# Mutations in a minibinder against the ribonuclease P protein component

The target was the ribonuclease P protein component from Eubacteriales.

Target sequence: MTKFNSVKKNNDFKIIYKNGKVKANNLLVMYVINKENISLDDKDNIMYPLIKDKNNREKNRIGISASKKVGNSVVRHRVTRLLRECFRLNEKKFKYKADIVVVAKKEIYGKEYKEVLSAFLNLCKRHELI

Starting binder sequence: MTVDEKFDELIYFIEHVIDLVENEFDDFIDSIKEVKKSGGSKKEIKELKEQLIDMMELFASQKRNILAMIDKIEEKA

The two are predicted to dock like this:
């Protein structure tokens, strides 16, 4: 989280960090909220902002964060692109509509797409997304 | 998951929490420096307090996650 602006900018990330189920492996941490478990009738639910917009309610979403220890901004951008690709190619397999946050750990530095994908799918399976 | 895999997951998650805490306090220090430069108005001091409270809530949720992972090790596979 950066200065005062990032608190306002990343409200959905914060909801997912605080309320999501979490699994981890050596390369990644994945927080998942199953949006199908959030009641539309409970507008006071802390997770309601994730489903109040119909378009957000009906699609999977990913947020990606990389540890500062992963590398410089170029390295972190590459990691973000790899994880976006993992999500893009596999989210149609998801068994439920989910908001997920994926955090790349420093051990991801230098890993190839196949290794990153394997770590991503491992956590998807453990979250029963696939 | 095997017991060994549950221990590994706990370690991997704690490594992530260490990074999260470091990042949040680095940001908080930057916020303190900005308030120092601008003179520390009553509004700015209130905003620092609110930032710290929000940070502690985030850390408390990670504590609950750690406890849940520890509890899973205690459960027989």
């Amino acid at each position: 989280m950066t200065k005062f602006n990032s608190v306002k900018k990343n409200n959905d990330f914060k909801i997912i960090y605080k309320n999501g189920k979490v699994k981890a492996n050596n390369l990644l941490v994945m927080y998942v909220i199953n949006k199908e478990n959030i009641s539309l009738d409970d507008k006071d639910n802390i997770m309601y902002p994730l489903i109040k917009d119909k378009n957000n309610r009906e699609k999977n979403r990913i947020g990606i964060s990389a540890s500062k220890k992963v590398g410089n901004s170029v390295v972190r951008h590459r990691v973000t692109r790899l994880l976006r690709e993992c999500f893009r190619l596999n989210e149609k397999k998801f068994k439920y509509k989910a908001d997920i946050v994926v955090v790349a750990k420093k051990e991801i530095y230098g890993k190839e797409y196949k290794e990153v994908l394997s770590a991503f799918l491992n956590l998807c399976k453990r979250h029963e997304l696939i | 998951m095997t017991v060994d895999e549950k221990f590994d997951e706990l370690i991997y998650f704690i490594e992530h929490v260490i990074d999260l805490v470091e990042n949040e306090f680095d940001d908080f220090i930057d916020s303190i420096k900005e308030v120092k430069k601008s003179g520390g108005s009553k509004k700015e001091i209130k905003e620092l307090k609110e930032q710290l409270i929000d940070m502690m809530e985030l850390f408390a949720s990670q504590k609950r996650n750690i406890l849940a992972m520890i509890d899973k090790i205690e459960e027989k596979a």

All structures and binding outcomes described here were predicted by computation, and none was measured.

## Asp19Ser, Asp54Trp and Ser61Gln

When introduced into the binder, Asp19Ser, Asp54Trp and Ser61Gln were predicted to impair binding. Ser19 lost the aspartate's hydrogen bond to target Ser67 and salt bridge to target Lys69. Trp54 lay against target Lys14 and Lys18 but could not pair with their charges as Asp54 had, while Gln61 kept the contact with Lys18. Removing acids from this basic surface plausibly contributed, and the starting design remained the current lead.

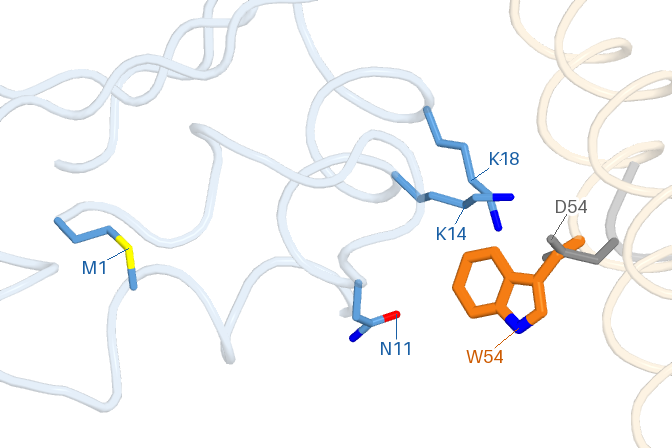
Binder Asp54Trp near target Lys14 and Lys18, with the old side chain gray, the new one orange and target residues blue. Throughout, dashed lines are the polar contacts of just the one model drawn; the discussion ignores those that don't recur across predictions.

## Glu9Tyr, Asp19Glu and Asp26Glu

The candidate bearing Glu9Tyr, Asp19Glu and Asp26Glu underperformed the current lead in prediction. Binder Glu9 had formed a hydrogen bond to the backbone of target Ala24 and a salt bridge to target Arg126, whereas tyrosine only rested against target Asn25 and Arg126. Glu19 kept target Ser67 but lost Lys69, and Glu26 still paired with target Lys68. The cost could not be assigned to one mutation.

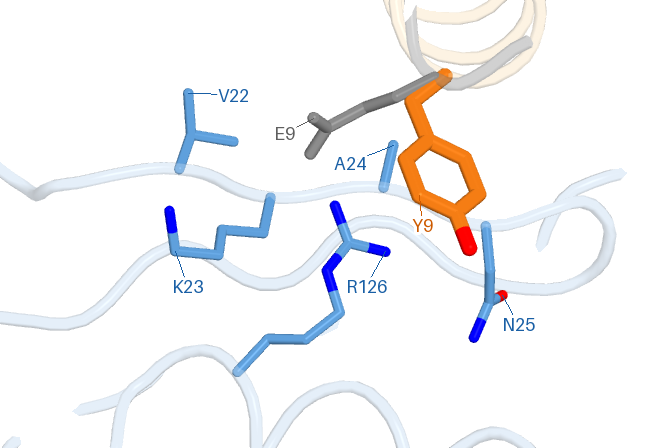
Binder Glu9Tyr with target Ala24, Asn25 and Arg126.

## His16Phe, Asn23Gln and Ser61Ala

With His16Phe, Asn23Gln and Ser61Ala on the binder, predicted binding was level with the current lead, which was retained. Phe16 covered the same target strand residues as histidine (Val29, Tyr31 and Val103), without the hydrogen bond to Tyr31. Gln23 lost contact with target Lys68, and Ala61 stayed against target Lys18. A neutral combination can conceal opposing effects.

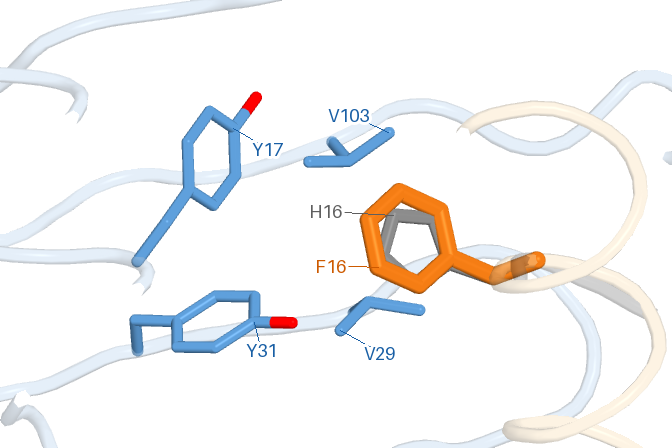
Binder His16Phe with target Tyr17, Val29, Tyr31 and Val103.

## Glu9Leu

The complex with the binder bearing Glu9Leu was predicted to be far looser than with the current lead. Leucine only grazed target Ala24, Asn25 and Arg126, and could supply neither the hydrogen bond nor the salt bridge of glutamate. Binder Met1, Asp26 and Met69 also lost contacts, suggesting that the carboxylate helped seat the whole binder.

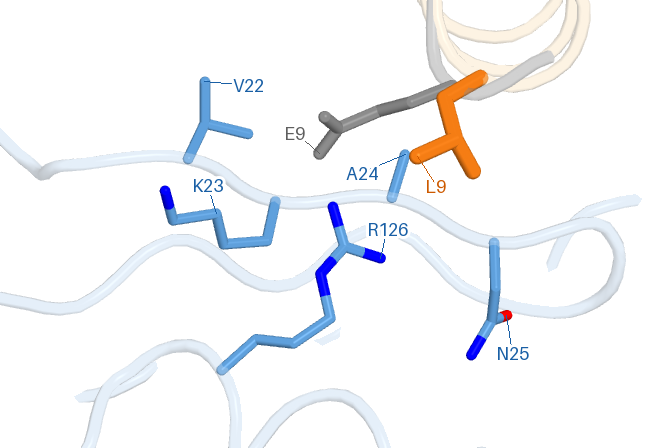
Binder Glu9Leu beside target Ala24, Asn25 and Arg126.

## Tyr12Ala

Tyr12Ala was expected to leave binding unchanged and was not adopted. The ring's packing against target Asn25 and Asn26 disappeared, but alanine touched target Lys105 and kept the backbone hydrogen bond to it. Binder Ser61 also gained a hydrogen bond to the backbone of target Lys18. The aromatic ring thus appeared dispensable.

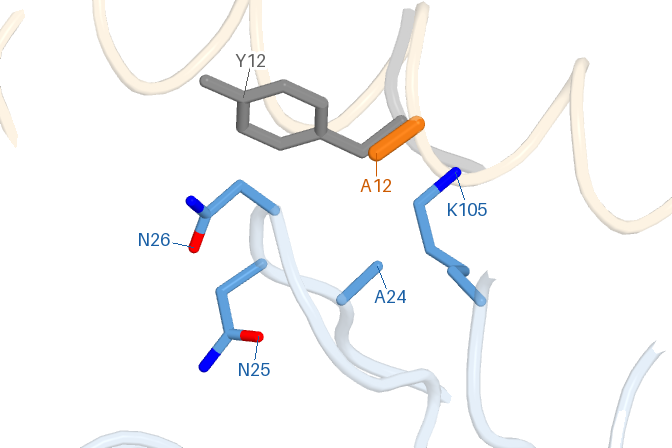
Binder Tyr12Ala with target Asn25, Asn26 and Lys105.

## Ser61Ala

Ser61Ala alone appeared to help predicted binding, and this candidate became the current lead. Serine and alanine both lay against target Lys18, so the contacts did not explain the gain. Alanine may have stabilized the binder's second helix or better suited the aliphatic part of the lysine. Its earlier partners, His16Phe and Asn23Gln, had apparently offset the benefit.

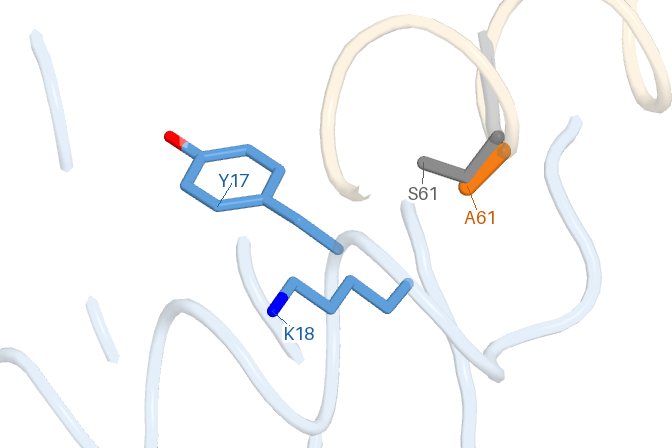
Binder Ser61Ala with target Tyr17 and Lys18.

## Ala61Gly

Introducing Ala61Gly into the new lead was predicted to impair binding, so alanine was kept. Without the methyl group, the residue scarcely reached target Lys18, and new contacts from binder Glu57 and Arg64 to that lysine did not compensate. Lost packing and the low helix propensity of glycine were both plausible causes.

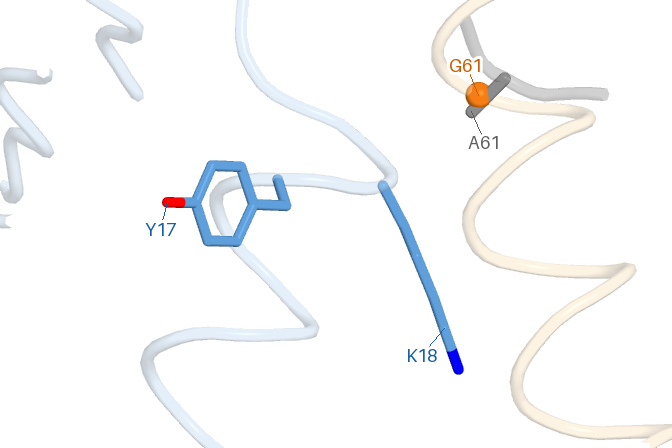
Binder Ala61Gly beside target Tyr17 and Lys18.

## Glu9Arg

The binder bearing Glu9Arg fell short of the current lead in predicted binding. Arginine touched target Arg126, but placed a like charge where the salt bridge had been. The hydrogen bond to target Ala24 was lost, as was the contact of binder Met1 with Arg126. As with leucine, the result pointed to a need for the carboxylate.

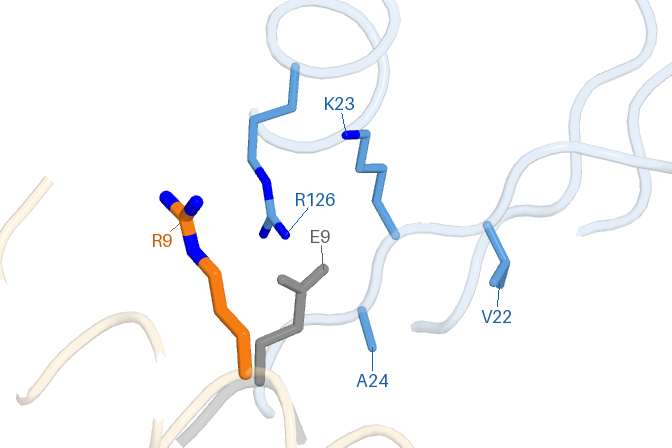
Binder Glu9Arg with target Ala24 and Arg126.

## Glu9Pro, Tyr12Glu and Glu15Arg

With Glu9Pro, Tyr12Glu and Glu15Arg, computed binding dropped far below that of the current lead. The binder could not be placed reliably, leaving its new contacts unknown. The mutations removed the acids that had paired with target Arg126 and Lys105, along with the ring beside target Asn25 and Asn26. Proline may also have distorted the binder's first helix.

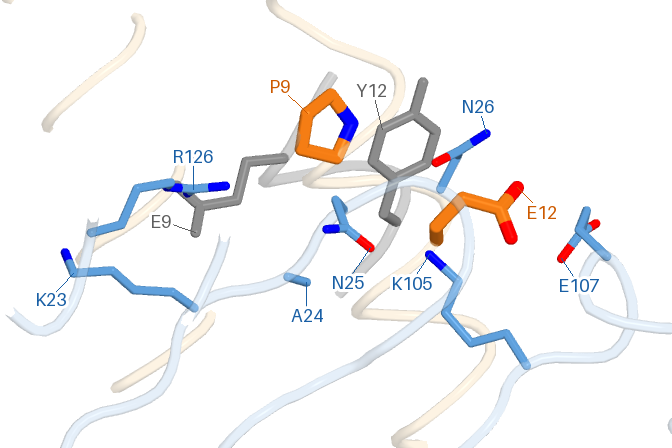
Binder Tyr12Glu and Glu9Pro with target Ala24, Asn25, Asn26, Lys105 and Arg126.

## Met1Val, Tyr12Met and Lys72Arg

The candidate carrying Met1Val, Tyr12Met and Lys72Arg was modelled as forming a much looser complex than the current lead. Val1 lost the methionine's contact with target Arg126. Met12 reproduced the contacts of tyrosine, and Arg72, like lysine, stood near the positive charge of target Lys23. The loss at position 1 was the only evident change, but it was not tested alone and did not readily explain so large a decline.

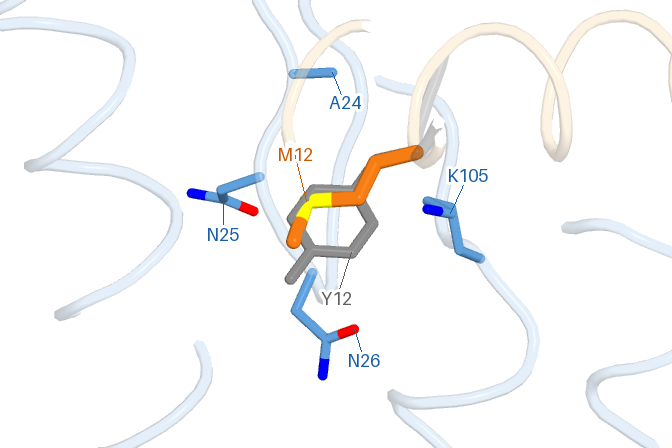
Binder Tyr12Met with target Asn25, Asn26 and Lys105.

## Glu24Asp

Glu24Asp was expected to make little difference to binding and was not carried forward. In the current lead, binder Glu24 formed a salt bridge with target Lys14, which the shorter aspartate did not maintain. The pairing of binder Asp26 with target Lys68 also lapsed. Neither seemed important, perhaps because exposed charges are already well solvated by water.

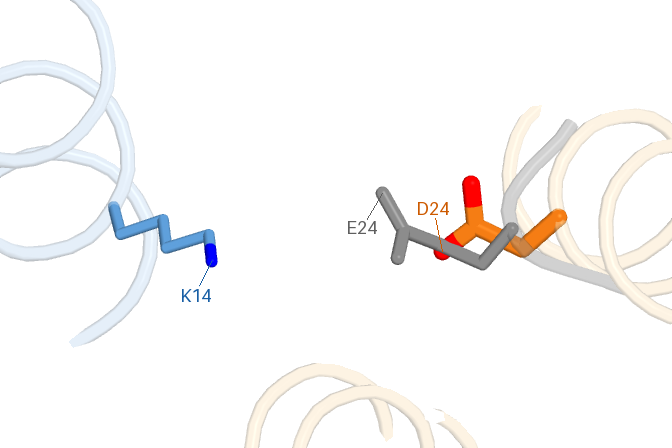
Binder Glu24Asp near target Lys14.

## Tyr12Trp

Tyr12Trp seemed neutral for predicted binding, and the lead was unchanged. Tryptophan retained the tyrosine's contacts, added packing against target Ala24 and Lys105, and formed a hydrogen bond to target Asn26. A larger footprint at this position therefore brought no apparent benefit, just as the smaller alanine had brought no apparent cost.

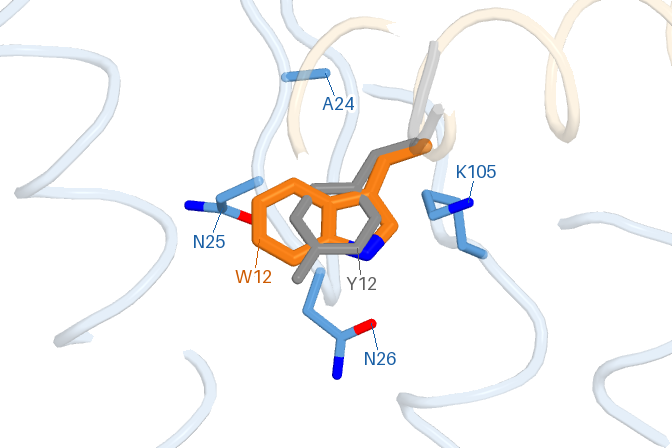
Binder Tyr12Trp with target Ala24, Asn25, Asn26 and Lys105.

## Asp26Leu

When introduced into the binder, Asp26Leu had no clear predicted effect on binding and was set aside. Leucine gave up the salt bridge to target Lys68 and found no lasting partner. This single mutation supported the inference that the pairing contributed little.

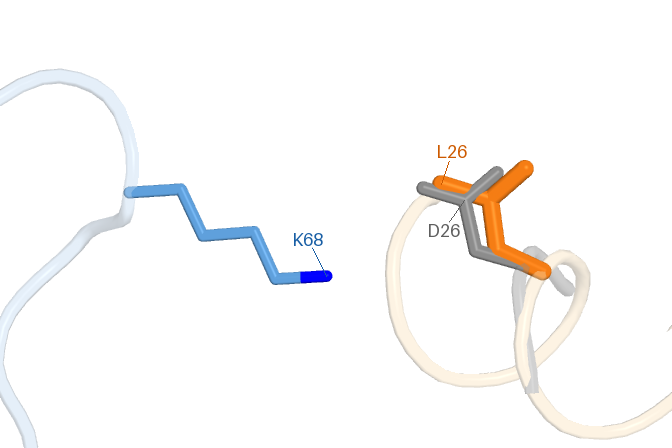
Binder Asp26Leu near target Lys68.

## Asp4Ser, Asn23Gln and Glu24Gln

The candidate bearing Asp4Ser, Asn23Gln and Glu24Gln outperformed the current lead in prediction and replaced it, with Ala61 retained. Binder position 4 had no persistent target contact before or after. Gln23 lost the packing against target Lys68, and Gln24 lost the salt bridge to target Lys14, so the contacts did not account for the gain. Less repulsion within the acidic first helix, or glutamine's greater helix propensity than asparagine, may have contributed, but no mutation could be credited individually.

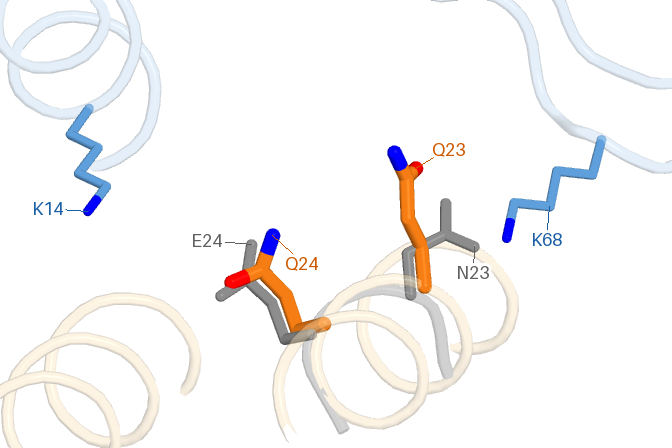
Binder Asn23Gln and Glu24Gln with target Lys14 and Lys68.

## Ala61Leu

With Ala61Leu, predicted binding was sharply down against the new lead. Leucine still touched target Lys18, but binder Leu58 no longer did. Binder Asp54 also lost its salt bridge to target Lys14, and binder Gln62 its hydrogen bond to the backbone of target Tyr17. The bulkier side chain probably kept the binder's second helix from settling against this target helix.

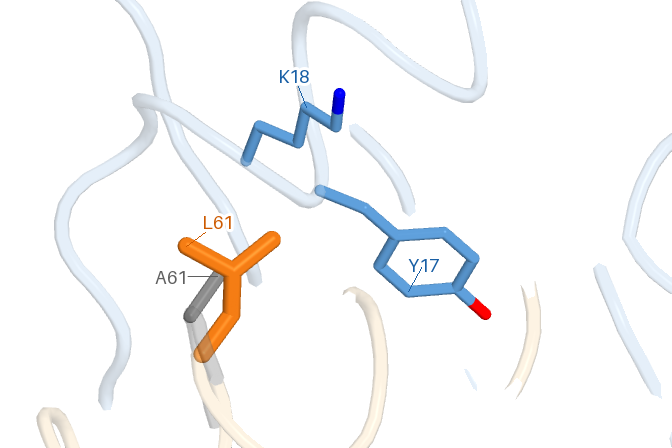
Binder Ala61Leu with target Tyr17 and Lys18.

## Tyr12Ala, Lys63Phe and Glu74Ile

The complex carrying binder mutations Tyr12Ala, Lys63Phe and Glu74Ile was predicted to be about as tight as that of the current lead, which stood. Ala12 again lost the packing against target Asn25 and Asn26 while preserving the backbone hydrogen bond to target Lys105. Binder positions 63 and 74 did not engage the target consistently with either charged or hydrophobic side chains.

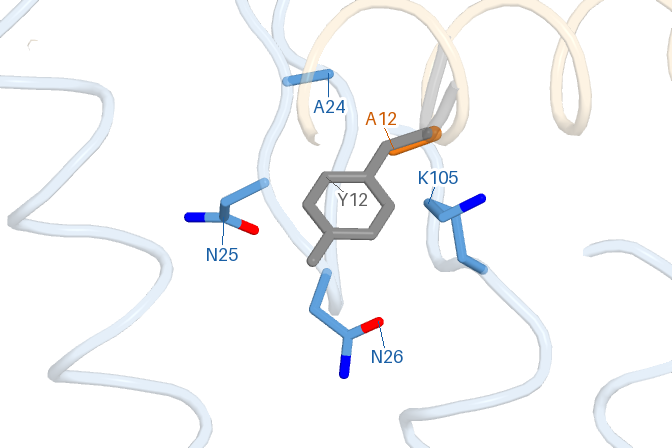
Binder Tyr12Ala beside target Ala24, Asn25, Asn26 and Lys105.

## Glu9Ile, Glu15Leu and His16Met

Glu9Ile, Glu15Leu and His16Met together were expected to weaken binding severely, and no dependable arrangement of the complex emerged. The original side chains had formed salt bridges to target Arg126 and Lys105 and hydrogen bonds to target Ala24 and Tyr31, which hydrophobic residues were ill suited to replace. The result agreed with that of Glu9Leu, but left the separate roles of binder positions 15 and 16 unresolved.

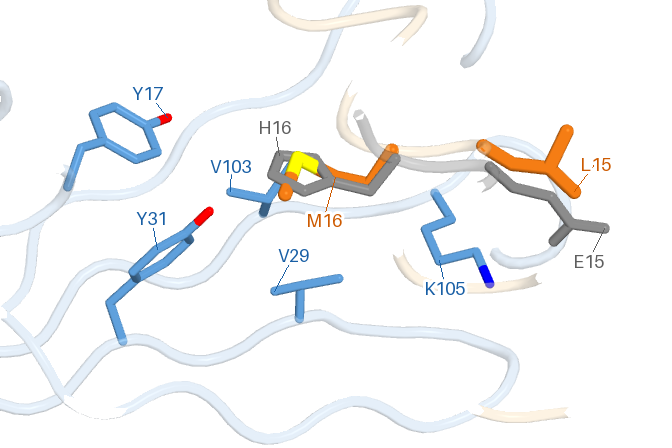
Binder His16Met and Glu15Leu with target Val29, Tyr31, Val103 and Lys105.

## Asp26Asn, Asp54Leu and Asn65Phe

Asp26Asn, Asp54Leu and Asn65Phe appeared to hurt predicted binding and were not kept. Phe65 extended the contact with target Val22 to target Gly20 and Tyr31. However, Asn26 lost the salt bridge to target Lys68, Leu54 lost those to target Lys14 and Lys18, and binder Leu58, Gln62 and Met69 lost packing. Because Asp26 had been dispensable earlier, the missing charge at position 54 or the bulk at position 65 was the likelier cause.

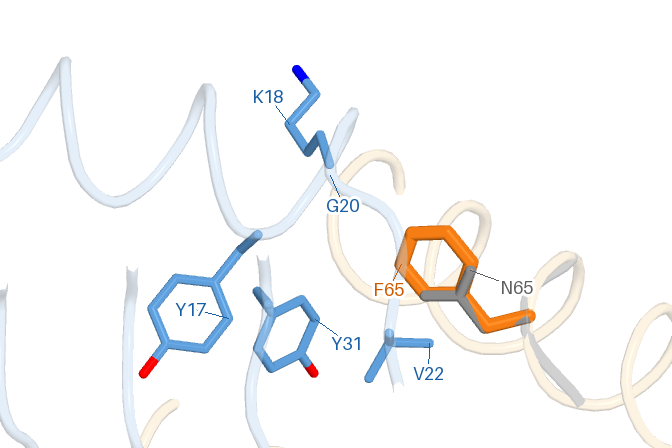
Binder Asn65Phe with target Gly20, Val22 and Tyr31.

## Ala68Gly

Introducing Ala68Gly had no appreciable effect on predicted binding, and the lead was retained. Neither residue made sustained contact with the target. Glycine was thus tolerated here in the binder's second helix, suggesting that its cost at position 61 had owed something to lost packing.

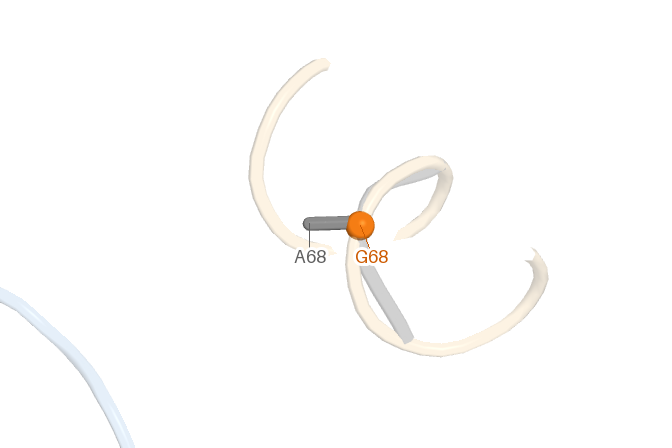
Binder Ala68Gly, with no target residue near enough to be drawn.

## The resulting design

The best design overall carried Asp4Ser, Asn23Gln, Glu24Gln and Ser61Ala. It was predicted to bind better than the starting design, and its interface was modelled with confidence.

Final binder sequence: MTVSEKFDELIYFIEHVIDLVEQQFDDFIDSIKEVKKSGGSKKEIKELKEQLIDMMELFAAQKRNILAMIDKIEEKA

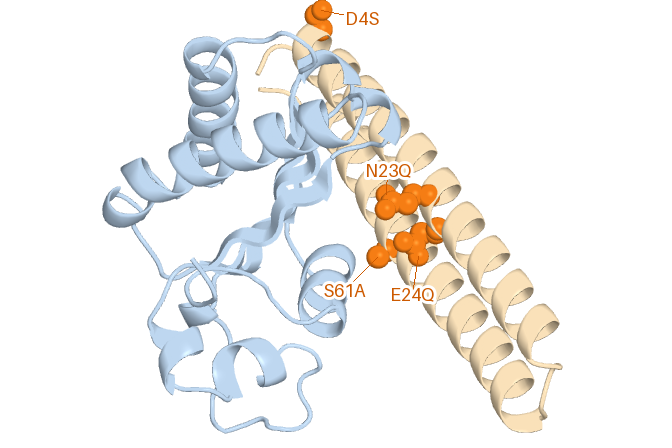
The whole final complex, with the target pale blue, the binder pale orange and side chains that differ from the start as orange spheres.

## What the predictions favored against this target

The predictions favored a helical binder that presented acids to the target's basic residues while covering its hydrophobic strand surface. The clearest preference was for glutamate at binder position 9, linking the backbone of target Ala24 with target Arg126. Every candidate that replaced it fared worse. At binder position 61, facing target Lys18, alanine did better than serine or glycine and far better than leucine, consistent with room for only a small side chain.

Binder Phe13 and His16 covered target Val22, Val29, Tyr31 and Val103, with binder Leu58, Gln62, Asn65 and Met69 packed alongside. Around them, binder Glu15 paired with target Lys105, binder Asp19 and Glu22 with target Lys69, and binder Asp54 and Glu57 with the target's Lys14 and Lys18 patch. These residues were mutated only in combination or not at all, so the case for keeping each was less direct.

Binder position 12 tolerated both alanine and tryptophan, with its backbone hydrogen bond intact, and the acids at positions 24 and 26 were dispensable. The predictions disfavored hydrophobic or basic residues at position 9, glycine or bulk at position 61, and combinations that stripped several acids from the interface.